# Reshaping a nanobody against an HTH domain protein

The surface this nanobody covered on its target, a helix-turn-helix (HTH) domain protein, centred on a helix. An exposed isoleucine and tyrosine lay there among small polar side chains and positively charged ones, with neighbouring helices and loops forming the rim.

Target sequence: MSTRQLPTGVESPRGKLVYLYLSTNESATLDELHGELDVPRITLYSVLKTLRSRGVVEQDGDSYVATRPL

Starting nanobody: QWQLVESGGGLVQAGGSLRLSCTASGFTSSNLIMGWYRQTAGNEREWVAFIHDDGETVYADSVKGRFTISRDNAKNTVYLQMNSLKPEDTAVYYCAAHEIDLGSDPFGDSEYWGQGTPVTVSS

The two are predicted to dock like this:
């Protein structure tokens, strides 16, 4: 049984985009997310901070990981 | 009617220090990520440091240990203290802001940029 729904706390379109990327790619740095998603780094920092505060993303050194990958 | 006003750039010898300031005004939200990018001739703009409205910070590897970002929320001002400056730090430094998580509209919460303040580090 699998669920295709995003976890609670992933609400915005950019939050969904970043979370889905992390879910399918294990981890990424700010620079990697910028290069792959073409989202400005300051925006990614904002989105990642929100996702971390909601417990759906963790930071491991310079890398970010989804806590509940899809 | 928003504004980002940078100051503090100039000429300094290698090993020296400068402190940049950026004051934000006219934004709809008081919840801003603020920070700095820089751009050297012939290169794309690169990030330097960001600071969240709760005081959390993040730095590019090239400046860790040498640069410190801080903010004074009462003045809506962020600072970049640049120590142990190298000729490689020569760039135009741009203040940047992002309104935190204001909605699901990807067109309405864009990043904002100042005009830039030039910094030259002579060897």
């Amino acid at each position: 049984m699998s669920t295709r729904q995003l976890p609670t706390g992933v609400e915005s379109p950019r939050g969904k985009l970043v979370y889905l990327y992390l879910s399918t790619n294990e981890s990424a740095t700010l620079d990697e997310l910028h290069g792959e998603l073409d989202v400005p780094r300051i925006t990614l920092y904002s989105v990642l901070k929100t996702l971390r505060s909601r417990g759906v993303v963790e930071q491991d050194g310079d890398s970010y990981v989804a806590t509940r990958p899809l | 009617q928003w504004q980002l006003v940078e100051s503090g750039g100039g000429l300094v010898q290698a090993g020296g220090s400068l402190r940049l300031s950026c004051t934000a005004s006219g934004f709809t939200s008081s919840n801003l990520i603020m920070g700095w990018y820089r751009q050297t001739a012939g290169n794309e703009r690169e990030w330097v440091a960001f600071i969240h409205d709760d005081g959390e910070t993040v730095y590019a590897d090239s400046v860790k240990g040498r640069f410190t970002i801080s903010r004074d929320n009462a003045k809506n001002t962020v600072y970049l203290q640049m120590n142990s400056l190298k000729p490689e730090d020569t760039a135009v430094y741009y203040c940047a802001a992002h309104e935190i998580d204001l909605g699901s509209d990807p067109f309405g919460d864009s990043e904002y940029w100042g005009q830039g303040t030039p910094v030259t580090v002579s060897s």

Every verdict on binding here came from a predicted interface, so structures and outcomes alike were computed rather than measured. In each round, a script made one replacement in the best design so far, called the reference. Residues are numbered sequentially along each chain, without an antibody numbering scheme, and CDR1 to CDR3 are the nanobody's recognition loops.

## Round 1: Asparagine in place of Asp101

Asparagine in place of Asp101, in CDR3, scored about level with the starting design, which remained the reference. Neither residue made a consistent contact with the target, so removing the negative charge probably had little to disturb.

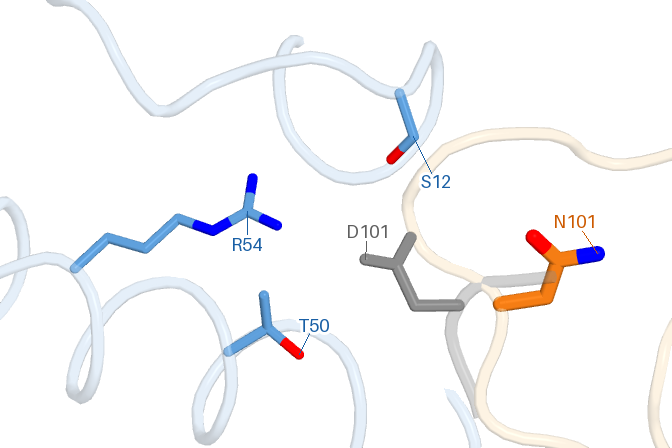
Asparagine in place of Asp101 near target Ser12, Thr50 and Arg54, with the old side chain gray, the new one orange and target residues blue. In every panel, a dashed line is a polar contact in that particular model; only those that persist from model to model count as bonds in the text.

## Round 2: Valine in place of Ile33

With valine in place of Ile33, in CDR1, the modelled interface improved, and this design became the reference. Valine rested against target Ile42, Tyr45 and Ser46, just as isoleucine had, while binder Glu56 lost a hydrogen bond to target Tyr45. A branched hydrophobic side chain one carbon smaller may have fitted more comfortably, though the contacts alone did not explain the gain.

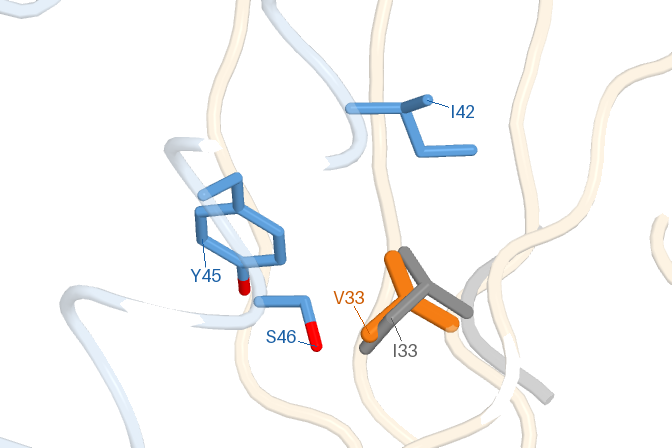
Valine in place of Ile33, with target Ile42, Tyr45 and Ser46.

## Round 3: Histidine in place of Leu102

Histidine in place of Leu102, in CDR3, had a neutral predicted effect and was not kept. Leucine had lain against target Ser12, Val47 and Thr50, its backbone hydrogen-bonded to that of Ser12. The more polar histidine instead bonded through its backbone to target Arg54, apparently an even trade.

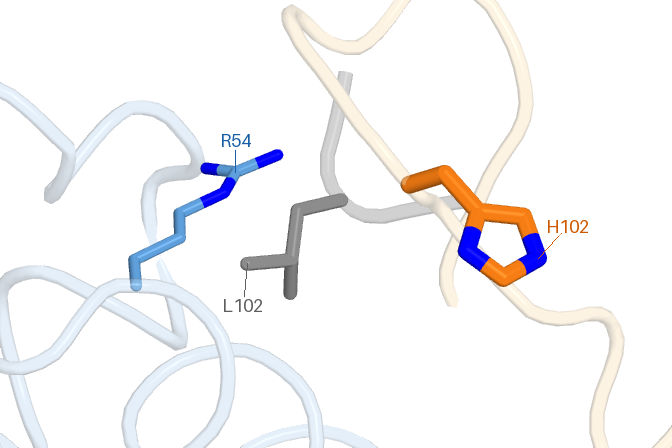
Histidine in place of Leu102 near target Arg54, with the old binder overlaid on the new pose.

## Round 4: Phenylalanine in place of Leu102

Phenylalanine in place of Leu102 scored alongside the reference, so leucine stayed. Leucine's contacts again gave way to a backbone bond to target Arg54, and binder Asp101 gained hydrogen bonds to target Ser12 and Thr50. This stretch of CDR3 seemed able to settle in different ways at little cost.

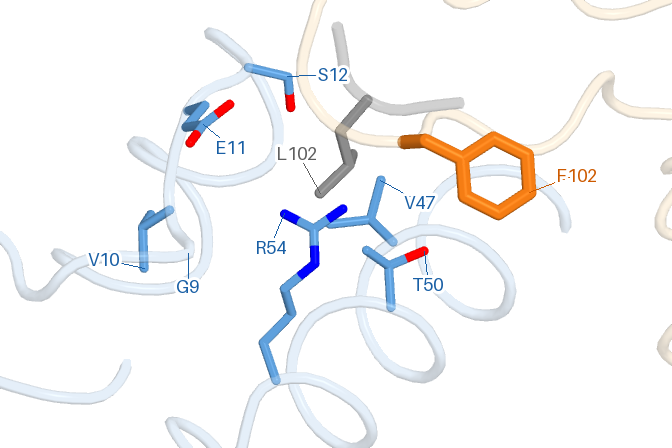
Phenylalanine in place of Leu102, with target residues including Ser12, Val47, Thr50 and Arg54.

## Round 5: Glutamine in place of His52

With glutamine in place of His52, in CDR2, the nanobody was about as likely to bind, by the model, and the reference stood. Glutamine preserved the contacts with target Tyr45 and Lys49 and added a hydrogen bond to the Tyr45 backbone. Lys49 switched its salt bridge from binder Glu56 to Asp53, so gains and losses may have cancelled.

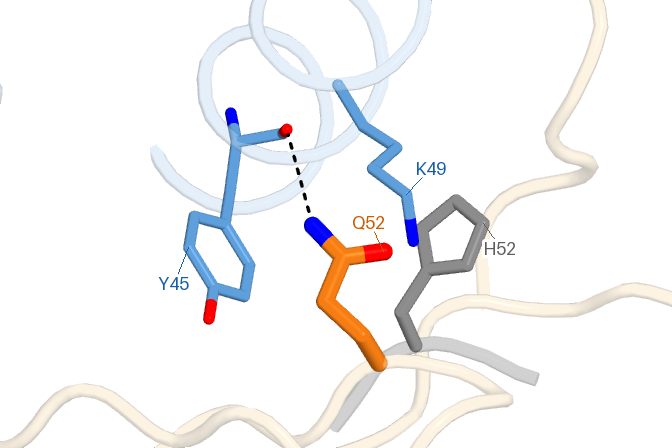
Glutamine in place of His52, beside target Tyr45 and Lys49.

## Round 6: Leucine in place of Asp54

Leucine in place of Asp54, in CDR2, scored far below the reference and was discarded. Aspartate had formed a salt bridge with target Lys49, whereas the uncharged leucine found no lasting partner. Elsewhere, binder Tyr37, His52 and Glu111 lost contacts with target Arg41, Tyr45 and Arg14, respectively, although Glu111 gained one with Ile42. Removing a charge partner from the lysine was the likeliest cause, perhaps compounded by those wider shifts.

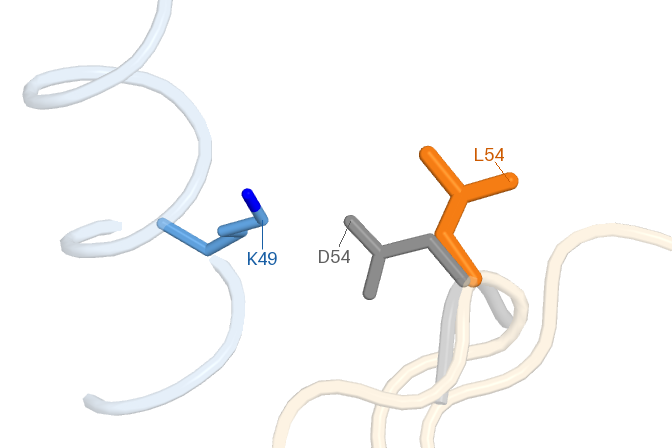
Leucine in place of Asp54, with target Lys49.

## Round 7: Tryptophan in place of Thr57

Tryptophan in place of Thr57, in CDR2, made no appreciable difference to the prediction and was not adopted. Threonine had only grazed target Tyr45, and tryptophan hydrogen-bonded to it through the backbone, which needs no large ring. Any benefit may have been offset as binder His52 lost contact with that tyrosine and binder Tyr37 lost its bond to target Arg41.

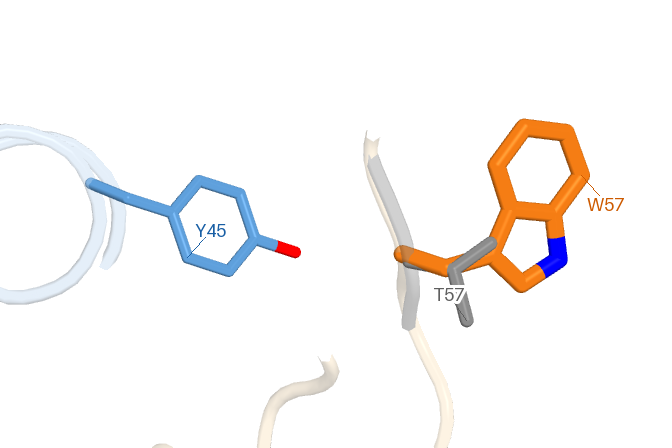
Tryptophan in place of Thr57, with target Tyr45.

## Round 8: Tyrosine in place of Ile100

The predicted effect of tyrosine in place of Ile100, in CDR3, was neutral, leaving the reference as it was. Isoleucine had brushed target Ser46 and Thr50, and tyrosine brushed only Ser46. Its ring and hydroxyl found nothing more to engage.

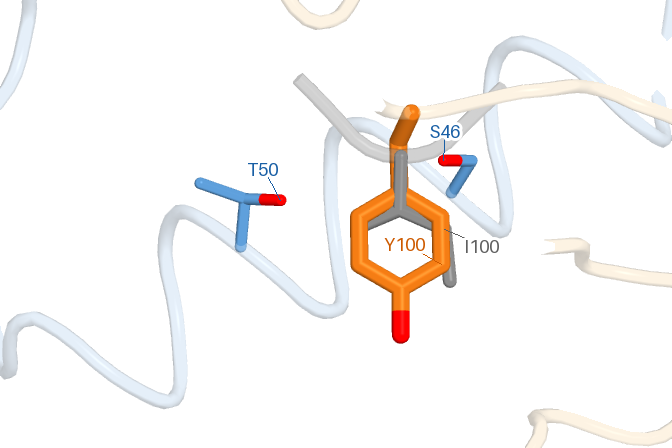
Tyrosine in place of Ile100, near target Ser46 and Thr50.

## Round 9: Histidine in place of Ile100

Histidine in place of Ile100 scored on a par with the reference and was set aside. It skimmed target Ser46 and Thr50 much as isoleucine had, while binder His52 lost contact with target Tyr45. Position 100 appeared too loosely engaged for these differences in chemistry to matter.

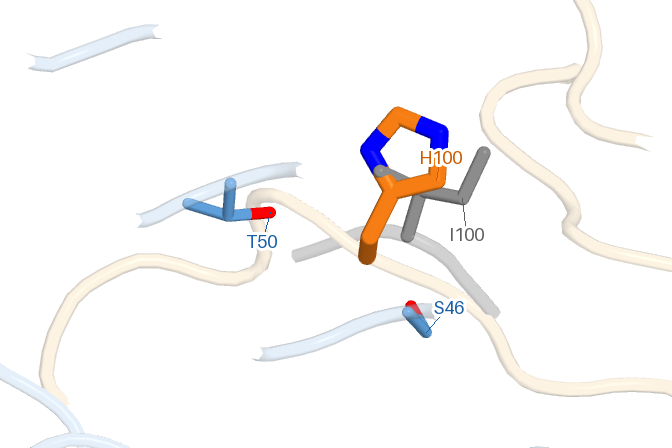
Histidine in place of Ile100, near target Ser46 and Thr50.

## Round 10: Tyrosine in place of Ala97

With tyrosine in place of Ala97, at the base of CDR3, the modelled interface deteriorated, so alanine stayed. Both residues made only glancing contact with target Ile42, but binder Glu111 no longer leaned on target Thr43. The bulky ring may have disturbed the loop's footing, since its own target contact offered no explanation.

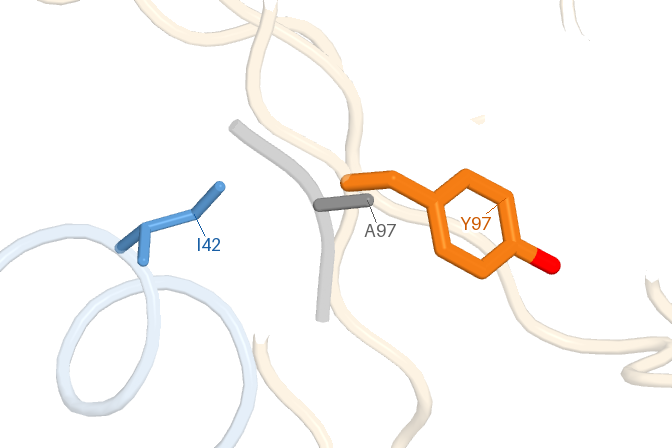
Tyrosine in place of Ala97, with target Ile42.

## Round 11: Proline in place of Val33

Proline in place of Val33 made the nanobody far less likely to bind, by the model, and valine was retained. Where valine had met target Ile42, Tyr45 and Ser46, proline reached only Ser46. A new backbone bond from binder His52 to target Tyr45 did not compensate. The lost hydrophobic contact probably mattered, and proline's constrained backbone may also have distorted CDR1.

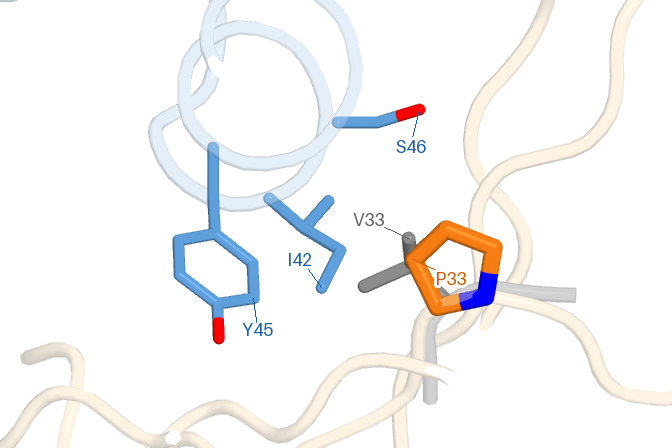
Proline in place of Val33, with target Ile42, Tyr45 and Ser46.

## Round 12: Asparagine in place of Glu56

Asparagine in place of Glu56, in CDR2, scored below the reference and was dropped. It kept the backbone bond to target Tyr45 and the contact with Lys49, and even added a hydrogen bond to Tyr45. However, the neutral amide could not reproduce glutamate's salt bridges to target Lys49 and Arg52. Charge pairing seemed worth more than the added bond, although binder Tyr37 and Glu111 also lost contacts.

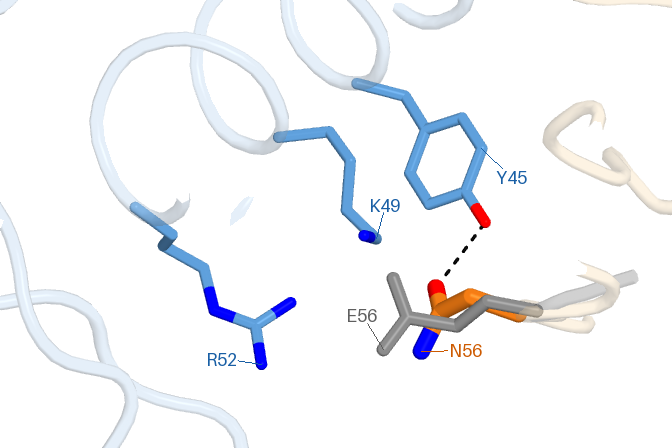
Asparagine in place of Glu56, with target Tyr45, Lys49 and Arg52.

## Round 13: Proline in place of Glu111

Proline in place of Glu111, late in CDR3, scored above the reference and was carried forward together with Val33. Glutamate had formed a salt bridge with target Arg14, touched Pro40 and Thr43, and hydrogen-bonded to Thr43. Proline gave up the polar interactions and nestled against target Pro40 and Ile42, a nonpolar patch that plausibly suited its compact ring.

The rest of the loop shifted too, which may have contributed. Binder Glu99 and Asp101 gained backbone bonds to target Ser46, and Asp101 also bonded to target Ser12. Meanwhile, binder His98 let go of Ser46, and binder Tyr37 lost its bond to target Arg41.

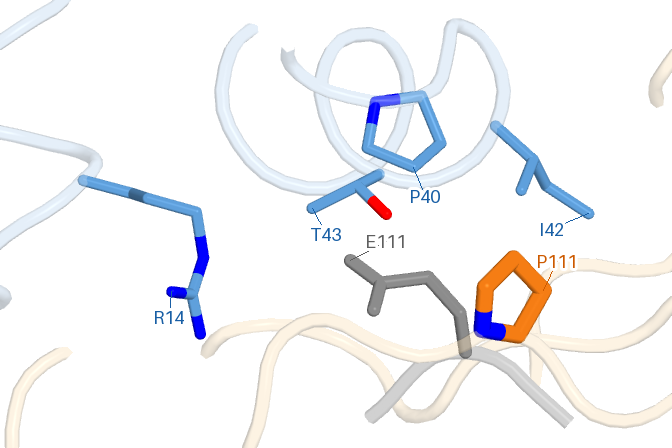
Proline in place of Glu111, with target Arg14, Pro40, Ile42 and Thr43.

## Round 14: Aspartate in place of Pro106

Aspartate in place of Pro106, in CDR3, had a negative predicted effect and was not kept. Proline had made no stable target contact, whereas aspartate touched target Ser12, and nearby binder residues gained bonds to target Glu11 and Arg54. Yet the hydrogen bonds that binder Glu99 and Asp101 had just acquired disappeared. The proline may have helped indirectly by holding the loop in shape.

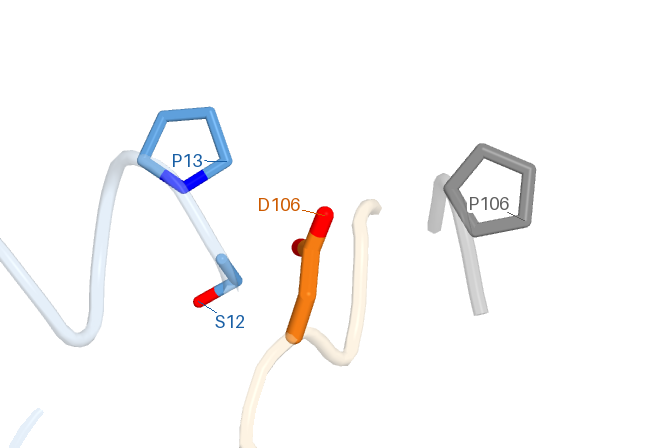
Aspartate in place of Pro106 near target Ser12 and Pro13, with the old binder overlaid on the new pose.

## Round 15: Glycine in place of Glu56

Glycine in place of Glu56 left the design less likely to bind, by the model, so glutamate remained. The backbone bond to target Tyr45 survived, but the salt bridges to Lys49 and Arg52 went with the side chain. Among other shifts, binder Pro111 slipped off target Pro40. Glycine and asparagine both removed the charge and both fared worse, suggesting a shared cause.

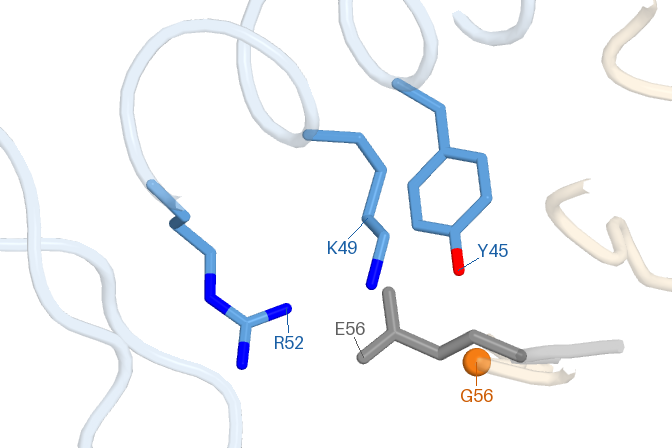
Glycine in place of Glu56, with target Tyr45, Lys49 and Arg52.

## Round 16: Tryptophan in place of Gly108

With tryptophan in place of Gly108, in CDR3, the modelled interface neither improved nor deteriorated, and the reference held. Glycine's backbone bond to target Arg14 vanished, and tryptophan formed no persistent contact of its own. That bond at the rim was apparently dispensable.

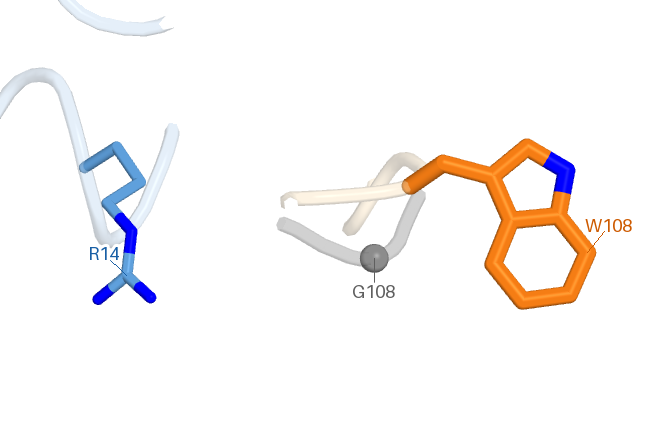
Tryptophan in place of Gly108, with target Arg14.

## Round 17: Threonine in place of Asp109

Threonine in place of Asp109, in CDR3, scored about the same as the reference and was not taken up. A backbone hydrogen bond to target Arg14 replaced the salt bridge to that residue. Charge pairing seemed to matter less here than around target Lys49.

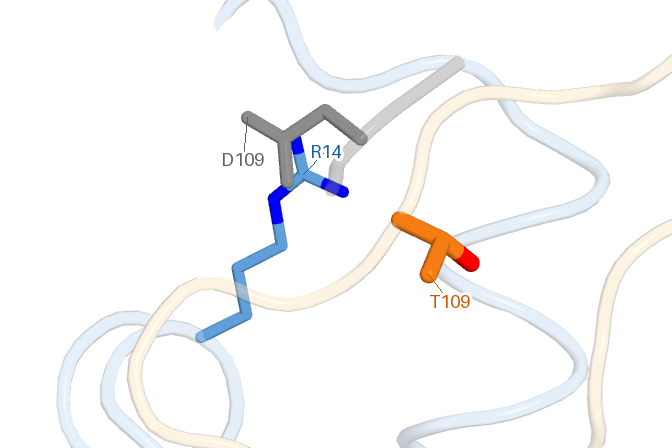
Threonine in place of Asp109, with target Arg14.

## Round 18: Asparagine in place of His52

Asparagine in place of His52 left predicted binding essentially unchanged, and histidine stayed. The smaller side chain only just reached target Tyr45 and Lys49, against which histidine had rested. Neighbours may have compensated: although binder Glu56 no longer lay against that lysine, binder Asp53 formed a salt bridge with it and binder Ile100 moved into contact.

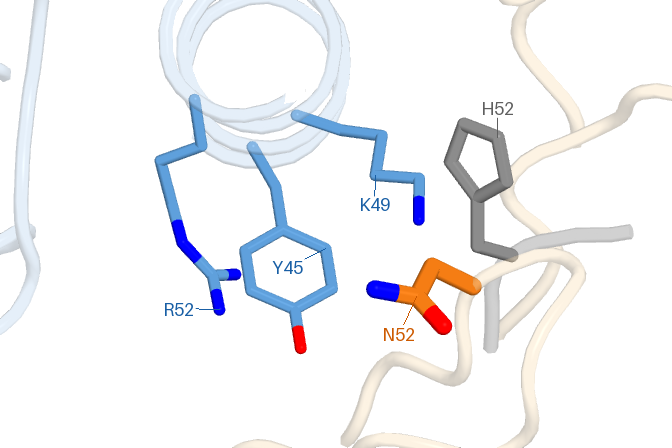
Asparagine in place of His52, with target Tyr45, Lys49 and Arg52.

## The resulting design

The best design came from round 13 and carried valine in place of Ile33 and proline in place of Glu111. It scored far above the starting nanobody, although confidence in its predicted interface was only moderate.

Final sequence: QWQLVESGGGLVQAGGSLRLSCTASGFTSSNLVMGWYRQTAGNEREWVAFIHDDGETVYADSVKGRFTISRDNAKNTVYLQMNSLKPEDTAVYYCAAHEIDLGSDPFGDSPYWGQGTPVTVSS

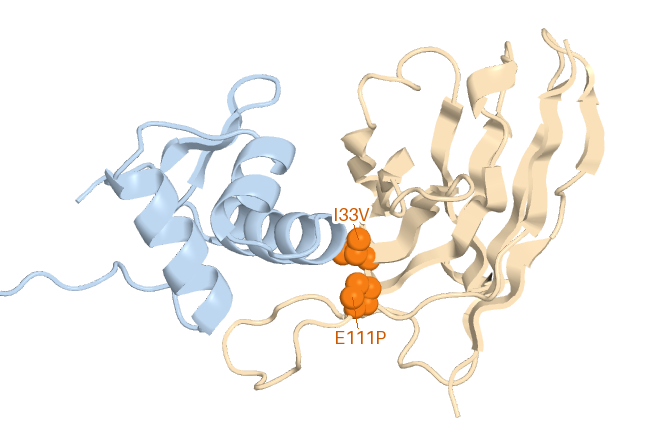
The whole final complex, with the target pale blue, the binder pale orange and the changed side chains, Val33 and Pro111, as orange spheres.

## What this target wants from a binder

The predictions favored close nonpolar contact around target Pro40, Ile42 and Tyr45. That meant a compact, branched hydrophobic residue at binder position 33, where valine surpassed isoleucine, and proline rather than glutamate at 111. Binder Tyr37, Trp47, Phe50, Val58 and His98 lined the same face of the target but were never replaced, so their preferences remained untested.

The predictions also favored acidic side chains at binder positions 54 and 56, both paired with target Lys49 and the latter with Arg52 as well. Binder position 52 accepted histidine, glutamine or asparagine, and the replacements tried at 57, 100, 101, 102, 108 and 109 changed little.

The changes to avoid, by the model, were removing either of those CDR2 charges, putting proline at 33, adding tyrosine's bulk at 97, and exchanging Pro106 for aspartate. Those last positions hardly met the target, which suggested that residues shaping a loop deserve as much care as those making its contacts.